Edits to a nanobody against a colicin D immunity domain protein, and what each did at the interface

The target is a Colicin D immunity protein domain-containing protein from an unclassified Chloroflexota bacterium, and the sequence here may be one domain of it. Colicin immunity proteins are best known for protecting toxin-making bacteria from their own toxin. The binder is a nanobody, a single antibody domain that usually grips its target with three variable loops, CDR1, CDR2 and CDR3. Every structure and every outcome below was computed by a structure prediction model; nothing was measured in an assay.

The target sequence: MRPDDPRFATFPRETGPAQLRWFILQTAKGVLSIQEFLADFRSLHEAIERAGAPEYASPQEAKAIWDVLWAVEFCSPDISKEENPEDWYIPEEVLTIVRRSAEKLER

The starting nanobody, which was the first parent: QVQLVESGGGLVQAGGSLRLSCVVSGSTLSTSHVGWYRQAPGKQRELVAAIASVGKLRYVDSVKGRFTISKDNAKKTVYLQMNSLKPEDTADYFCNLYDVDSDDVNVWGQGTQVTVSS

Backbone model:
């Protein structure tokens, strides 16, 4: 979290799925870069899981968020260092999935 | 409705090999991400290896070069071939299936224990 960054003025303060939703929506809008998203999203999810079972607002929200979580798990920050580059998403592919999930979240 | 059954765990000496199987019923592999996770006593469950629905692969650094994930869509089975096993690989191993085309398929198996003795 970046408390002095005005982009984070609306970041939800309570630990939970709303924080993951916020990251997805702000990244889909281009407010956060895909690099900033990839740097923080997995660790945020891990923190929410450590706090207990997350309460998603709906099955549709849960699915939209988990589509992104899996894309992040298959993403390499530097695909040139990977033995099998075809086995990984690049950040641009993850951003496409983030945008698709953001559309589902806003319905 | 959807069920996952892991098998193939057991006791093995360091340097040995095991092949884990995850048999899927009630869903298809072609639209699913499948991951192998492990949980050692007192620790959080962690990803070990995953295969995306489109065939992309993911391994954590500690198992790269030693473990191989694969699938057989006809047998509805996902495998984890574990070679050069180390005592630190000792854990309960779980498979997870996430169907990208279904709103309600995010399923865990019951797990299979792997114990690596020195």
């Amino acid at each position: 979290m970046r408390p002095d960054d005005p982009r984070f003025a609306t970041f939800p303060r309570e630990t939970g799925p709303a924080q993951l939703r916020w990251f997805i929506l702000q990244t889909a809008k281009g407010v956060l870069s895909i690099q900033e998203f990839l740097a923080d999203f997995r660790s945020l999810h891990e923190a929410i899981e450590r706090a207990g079972a997350p309460e998603y607002a709906s099955p549709q929200e849960a699915k939209a968020i988990w589509d992104v979580l899996w894309a992040v798990e298959f993403c390499s920050p530097d695909i040139s260092k990977e033995e099998n580059p075809e086995d990984w998403y690049i950040p641009e592919e993850v951003l496409t999935i983030v945008r698709r999930s953001a559309e589902k979240l806003e319905r | 409705q959807v069920q996952l059954v892991e098998s193939g765990g057991g006791l093995v000496q360091a340097g040995g090999s095991l092949r884990l199987s995850c048999v899927v019923s009630g869903s298809t592999l072609s639209t699913s991400h499948v991951g192998w996770y492990r949980q050692a006593p007192g620790k959080q469950r962690e990803l070990v290896a995953a295969i995306a629905s489109v065939g992309k692969l993911r391994y954590v650094d500690s198992v790269k070069g030693r473990f191989t994930i694969s699938k057989d869509n006809a047998k509805k089975t996902v495998y984890l071939q574990m070679n050069s096993l180390k005592p630190e690989d000792t854990a309960d191993y779980f498979c997870n299936l996430y169907d990208v085309d279904s709103d309600d398929v995010n399923v865990w198996g019951q797990g299979t224990q792997v114990t690596v003795s020195s």

Residues are numbered sequentially along each chain, not by an antibody scheme. The site on the target is mostly helical, with a short loop beside it. Pro59, Lys63, Trp66, Asp67, Trp70, Glu73 and Phe74 offer a mix of aromatic surface and charge, and Glu86, Asp87, Trp88 and Tyr89 form a second patch, acidic and aromatic. In the starting model, the binder's CDR2 covered Phe74 and the second patch, while Tyr98 in CDR3 sat over Trp66 and Trp70.

The first design was R58G, in CDR2. The R58G variant was set against the parent, and its binding to the target was predicted to be inferior, so the parent stayed. Arg58 had made a salt bridge with the target's Glu73, hydrogen-bonded to that residue's backbone, and packed against Phe74 and Trp88. The model gave no trustworthy placement for the variant, so its new contacts can't be read. Glycine has no side chain to do any of that work, which probably explains the drop.

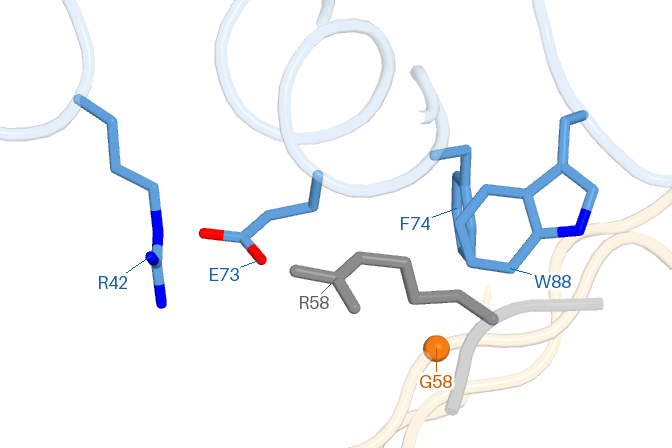
Close-up of R58G, with the old side chain gray, the new one orange, and the target's Arg42, Glu73, Phe74 and Trp88 in blue. In every panel, a dashed line is a polar contact in that particular model; a bond that most other predictions lack is treated as absent in the text.

Next came K56F, also in CDR2. Judged against the parent, K56F was predicted to confer diminished binding to the target, and it was dropped. The Lys56 side chain had hydrogen-bonded to the backbone of the target's Glu86 and Trp88 while lying against Asp87, Trp88 and Tyr89. Phenylalanine could still offer an aromatic surface, but it can't make those hydrogen bonds, and that is the likely cost. The variant's own pose was too uncertain to check.

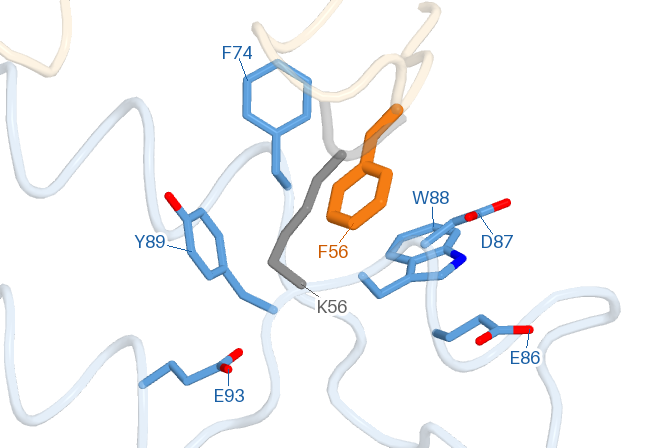
Close-up of K56F, with the target's Phe74, Glu86, Asp87, Trp88, Tyr89 and Glu93 drawn.

Y98F changed the CDR3 residue over the tryptophans. The interaction between the target and the Y98F variant was predicted to suffer, so the parent was kept. Tyr98 had hydrogen-bonded to Lys63 and Asp67 and packed on Trp66 and Trp70. Phenylalanine keeps the ring but loses the hydroxyl, and with it those hydrogen bonds. That may have contributed, but the variant had no reliable pose to confirm it.

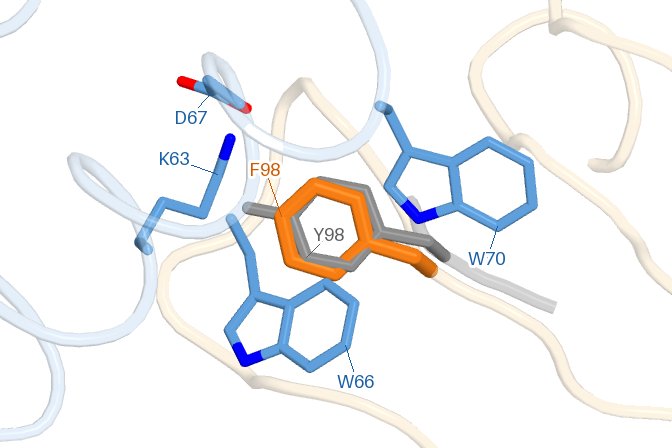
Close-up of Y98F, with the target's Lys63, Trp66, Asp67 and Trp70 drawn.

A50V made a small CDR2 side chain a little larger. For the A50V variant, predicted affinity for the target fell relative to the parent, which stayed in place. Ala50 had rested against the target's Trp70 and Phe74. Valine is just as greasy, so my inference is that its extra bulk was poorly tolerated between the two chains. The model couldn't place the variant with confidence, so that remains a guess.

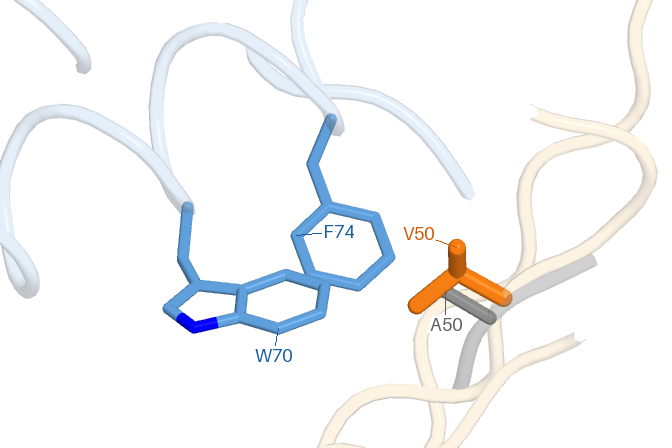
Close-up of A50V, with the target's Trp70 and Phe74 drawn.

S102W put a large aromatic residue into CDR3. I'd call S102W a predicted loser for binding the target, and it wasn't carried forward. Ser102 had only grazed the target's Lys63, so little direct contact was at stake. Tryptophan is far bigger than serine, and it may have disturbed how the loop sat. No dependable pose came out to show where it went.

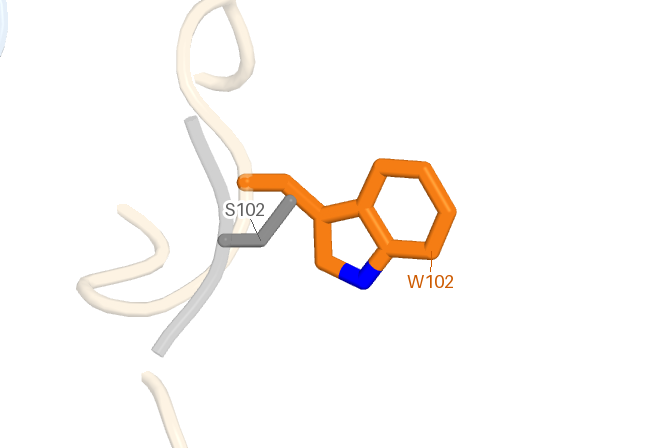
Close-up of S102W, where no target residue is close enough to be drawn.

Y59V was at the edge of CDR2. With Y59V in place, the binder was predicted to match the parent, and the parent was left unchanged. Tyr59 had brushed the target's Trp88 and no more, and Val59 made no steady contact with the target at all. Losing a large aromatic side chain at no clear cost suggests that this position contributed little.

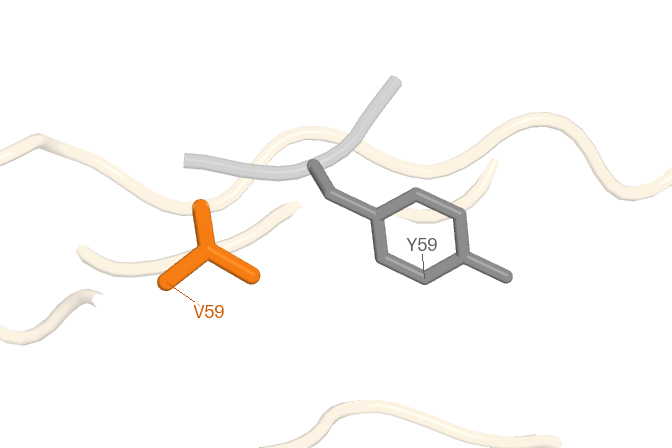
Close-up of Y59V, where no target residue is close enough to be drawn.

D103K reversed a charge in CDR3. Set against the parent, the D103K variant was predicted to bind the target less well, and it was set aside. Asp103 had sat lightly against the target's Pro59, Gln60 and Lys63. A lysine there brings a positive charge towards the positive Lys63, and that repulsion is a plausible cause, although the variant's pose was not reliable.

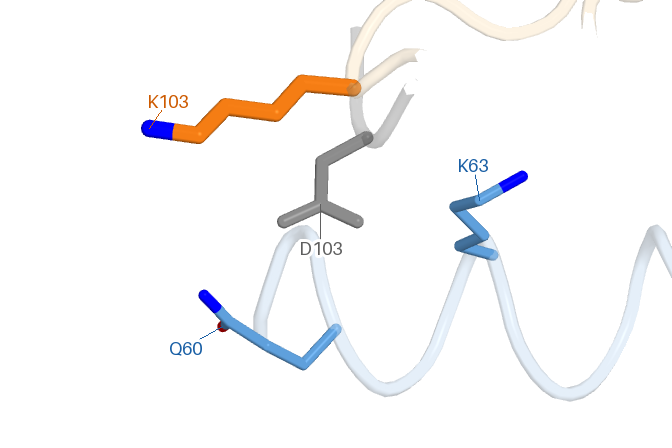
Close-up of D103K, with the target's Gln60 and Lys63 drawn.

R58Q returned to the CDR2 arginine with a polar replacement. Judged against the parent, R58Q was predicted to confer diminished binding, and the arginine stayed. Glutamine can still hydrogen-bond, but it has no charge, so it can't form the salt bridge that Arg58 made with the target's Glu73. That fits the R58G result as well. Again, the model offered no pose firm enough to show what the new side chain touched.

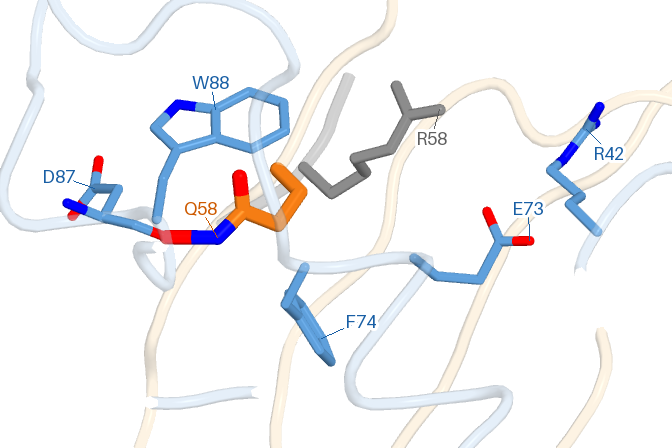
Close-up of R58Q, with the target's Arg42, Glu73, Phe74, Asp87 and Trp88 drawn.

D101P placed a proline in CDR3. The interaction between the target and the D101P variant was predicted to suffer, so the parent carried on. Asp101 had only skimmed the target's Lys63, and lost contact seems a thin explanation. Proline restricts the backbone, so it may have kept the loop from its earlier shape. With no confident placement, that can't be verified.

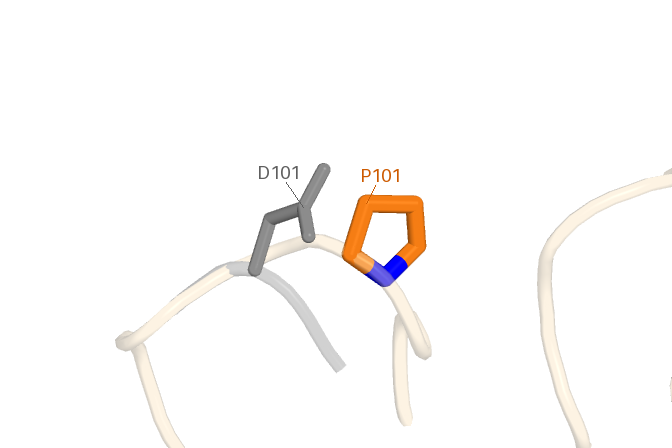
Close-up of D101P, where no target residue is close enough to be drawn.

L57V trimmed a greasy CDR2 side chain. For the L57V variant, predicted affinity for the target fell relative to the parent, and the leucine was retained. Leu57 had touched the target's Phe74, Asp87 and Trp88 only lightly, and valine is a similar, slightly smaller residue. Those contacts don't really explain the drop, and the variant's uncertain pose didn't help.

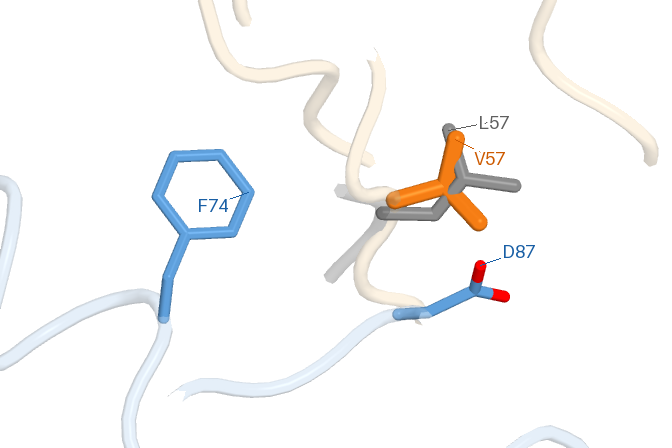
Close-up of L57V, with the target's Phe74 and Asp87 drawn.

Y98L went back to the CDR3 tyrosine. I'd call Y98L a predicted winner for binding the target, and it became the new parent. Leu98 gave up the tyrosine's hydrogen bonds but packed on the target's Lys63, Trp66, Asp67 and Trp70. Elsewhere, the binder's Leu47 gained packing on Glu73 and its Trp108 on Trp66, while Lys56 lost Tyr89 and the Val100 backbone lost its hydrogen bond to Lys63. Phenylalanine is greasy too and did worse, so greasiness alone isn't the answer; leucine's smaller, non-aromatic shape may suit the spot better.

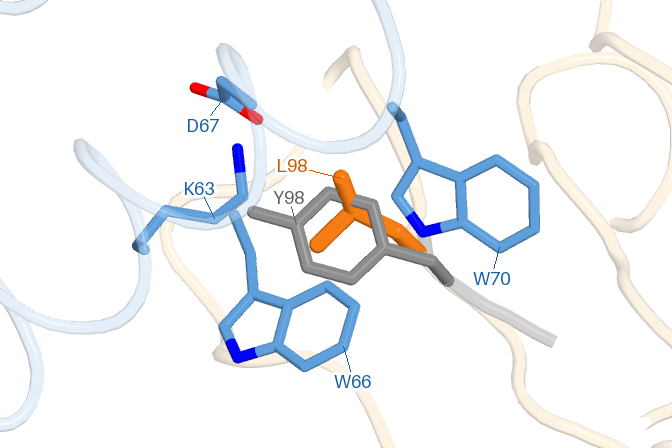
Close-up of Y98L, with the target's Lys63, Trp66, Asp67 and Trp70 drawn.

R58S tried a short polar side chain in the Y98L parent. With R58S in place, the binder was predicted to underperform the parent, which stayed. In this parent, Arg58 hydrogen-bonded to the backbone of the target's Glu73 and packed on Phe74 and Trp88, though the salt bridge was not seen. Serine is probably too short to replace that reach. Its pose could not be trusted either.

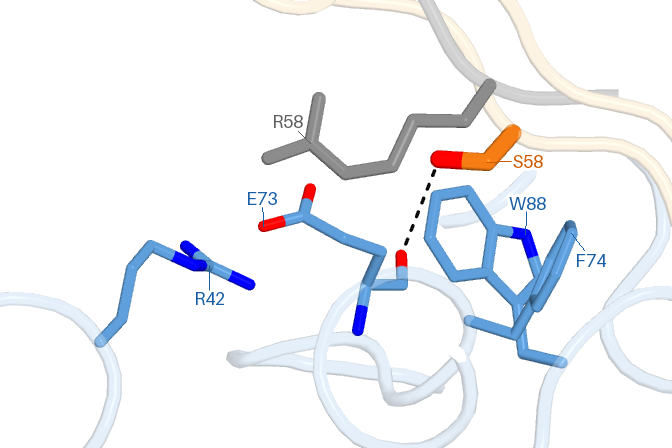
Close-up of R58S, with the target's Arg42, Glu73, Phe74 and Trp88 drawn.

A50V was then tried again, now beside Leu98. The A50V variant was set against the parent, and its binding was once more predicted to be inferior, so Ala50 remained. The alanine still lay against the target's Trp70 and Phe74. The change at position 98 had not made room for valine, if bulk is indeed the problem, and the model again failed to settle on a pose.

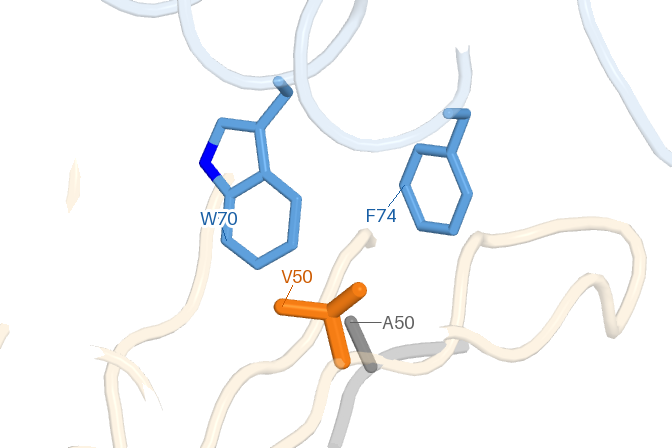
Close-up of A50V in the Y98L parent, with the target's Trp70 and Phe74 drawn.

A52N swapped a small CDR2 residue for a polar one. Judged against the parent, A52N was predicted to confer much improved binding to the target, and it became the new parent. Ala52 had packed on the target's Phe74; Asn52 kept that and added a hydrogen bond to Tyr89. Lys56 also regained packing on Tyr89, and the Leu57 backbone gained a hydrogen bond to Asp87, while Trp108 lost Trp66. The likely reason is that asparagine brings a polar group alanine lacks, within reach of Tyr89.

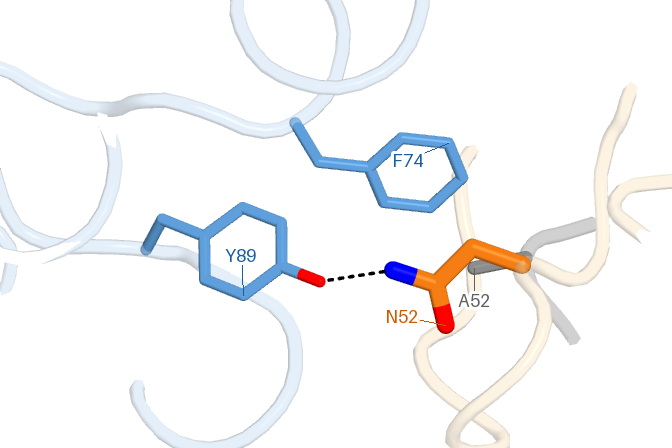
Close-up of A52N, with the target's Phe74 and Tyr89 drawn.

S102D added a negative charge to CDR3. The interaction between the target and the S102D variant was predicted to suffer badly, and the edit was discarded. In this parent, the Ser102 backbone hydrogen-bonded to the target's Lys63; Asp102 merely grazed that lysine. The neighbouring Asp103 gained a salt bridge with Lys63, but Leu98 lost its packing on Trp70 and Val105 lost Pro59. It seems the added attraction to Lys63 did not make up for what was lost around it.

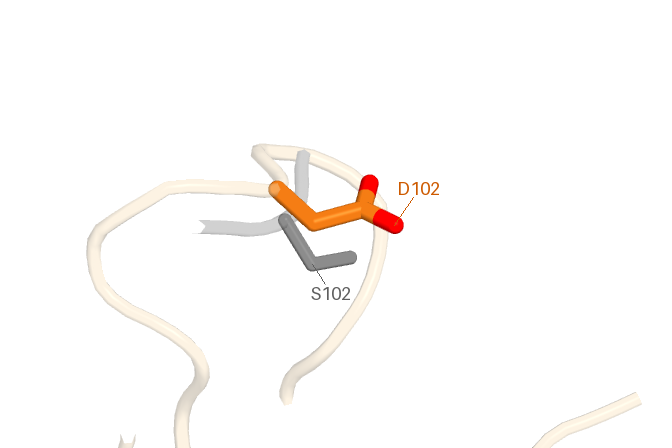
Close-up of S102D, where no target residue is close enough to be drawn.

K56Q replaced the CDR2 lysine with an uncharged residue. For the K56Q variant, predicted affinity for the target fell far below the parent's, and the lysine was kept. Gln56 still packed on the target's Phe74 and Asp87, but it lost Trp88, Tyr89 and the hydrogen bond to the Glu86 backbone. Nearby, Asn52 lost Tyr89, the Leu57 backbone lost Asp87, and Arg58 lost its salt bridge with Glu73; only Trp108 gained, on Trp66. Glutamine is shorter than lysine and carries no charge, which probably matters on this acidic patch.

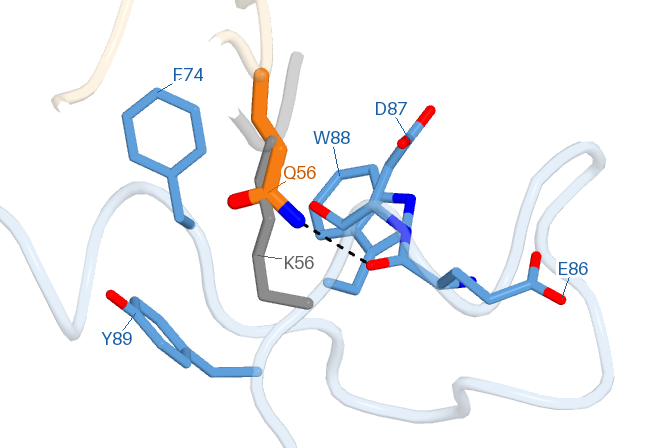
Close-up of K56Q, with the target's Phe74, Glu86, Asp87, Trp88 and Tyr89 drawn.

V34S changed a CDR1 residue at the rim of the contact. With V34S in place, the binder was predicted to outperform the parent, and the edit was carried forward. Both Val34 and Ser34 only grazed the target's Trp70, so the direct contact doesn't explain the gain. What did change was elsewhere: the binder's Gln44 gained a hydrogen bond to Arg50, and Asn96 gained packing on Trp70. Why a serine at 34 would bring that about isn't clear.

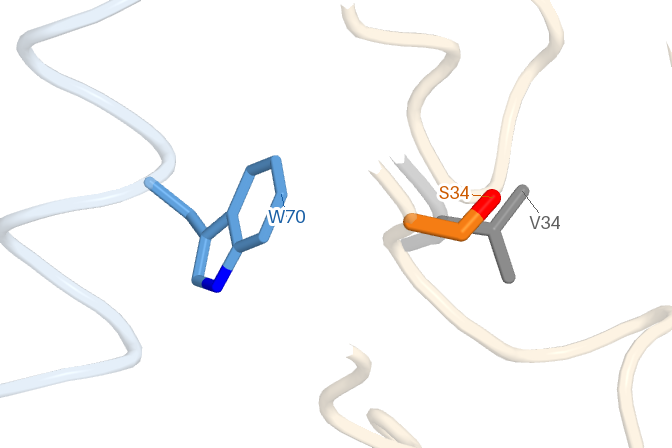
Close-up of V34S, with the target's Trp70 drawn.

The best design overall was therefore the starting nanobody with Y98L, A52N and V34S, predicted to bind far better than the start and with a confidently modelled interface. Its sequence: QVQLVESGGGLVQAGGSLRLSCVVSGSTLSTSHSGWYRQAPGKQRELVAAINSVGKLRYVDSVKGRFTISKDNAKKTVYLQMNSLKPEDTADYFCNLLDVDSDDVNVWGQGTQVTVSS

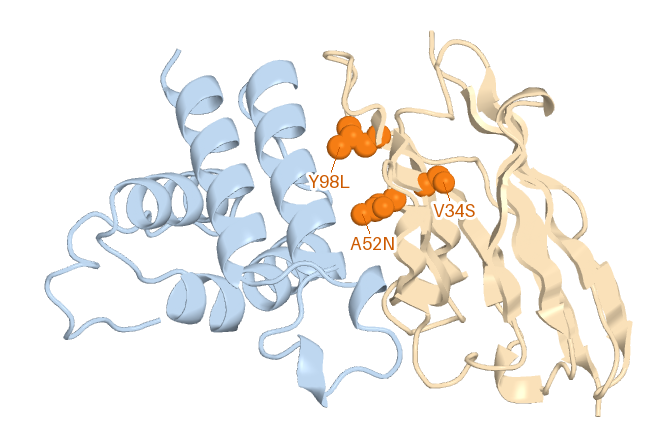
The whole final complex, with the target pale blue, the binder pale orange, and the side chains that differ from the start shown as orange spheres.

So what does this target want from a binder? The predictions favor a CDR2 that combines charge, polarity and small size. At 58 they favor arginine, which reaches Glu73, Phe74 and Trp88; glycine, glutamine and serine all fell short. At 56 they favor lysine over phenylalanine or glutamine, with both reach and charge suited to the patch around Glu86 to Tyr89. At 52, asparagine looks best, touching Phe74 and Tyr89 together. At 50, keep alanine against Trp70 and Phe74, since valine was marked down in two different parents. Leucine is the safer choice at 57, though the reason is unclear, while 59 seems free to vary.

In CDR3, the predictions favor leucine at 98 against Trp66 and Trp70. Tyrosine came second to it and phenylalanine fell below tyrosine, so don't assume that any greasy or aromatic residue will serve. Keep serine at 102, where both a bulky tryptophan and a charged aspartate did worse, and avoid a proline at 101 or a lysine at 103, close to the target's Lys63. Serine at 34 is favored too, but for reasons the contacts don't show. His33 on Trp70 and Asn106 on Trp66 and Trp70 also belong to the modelled interface, but neither was varied, so their importance is untested.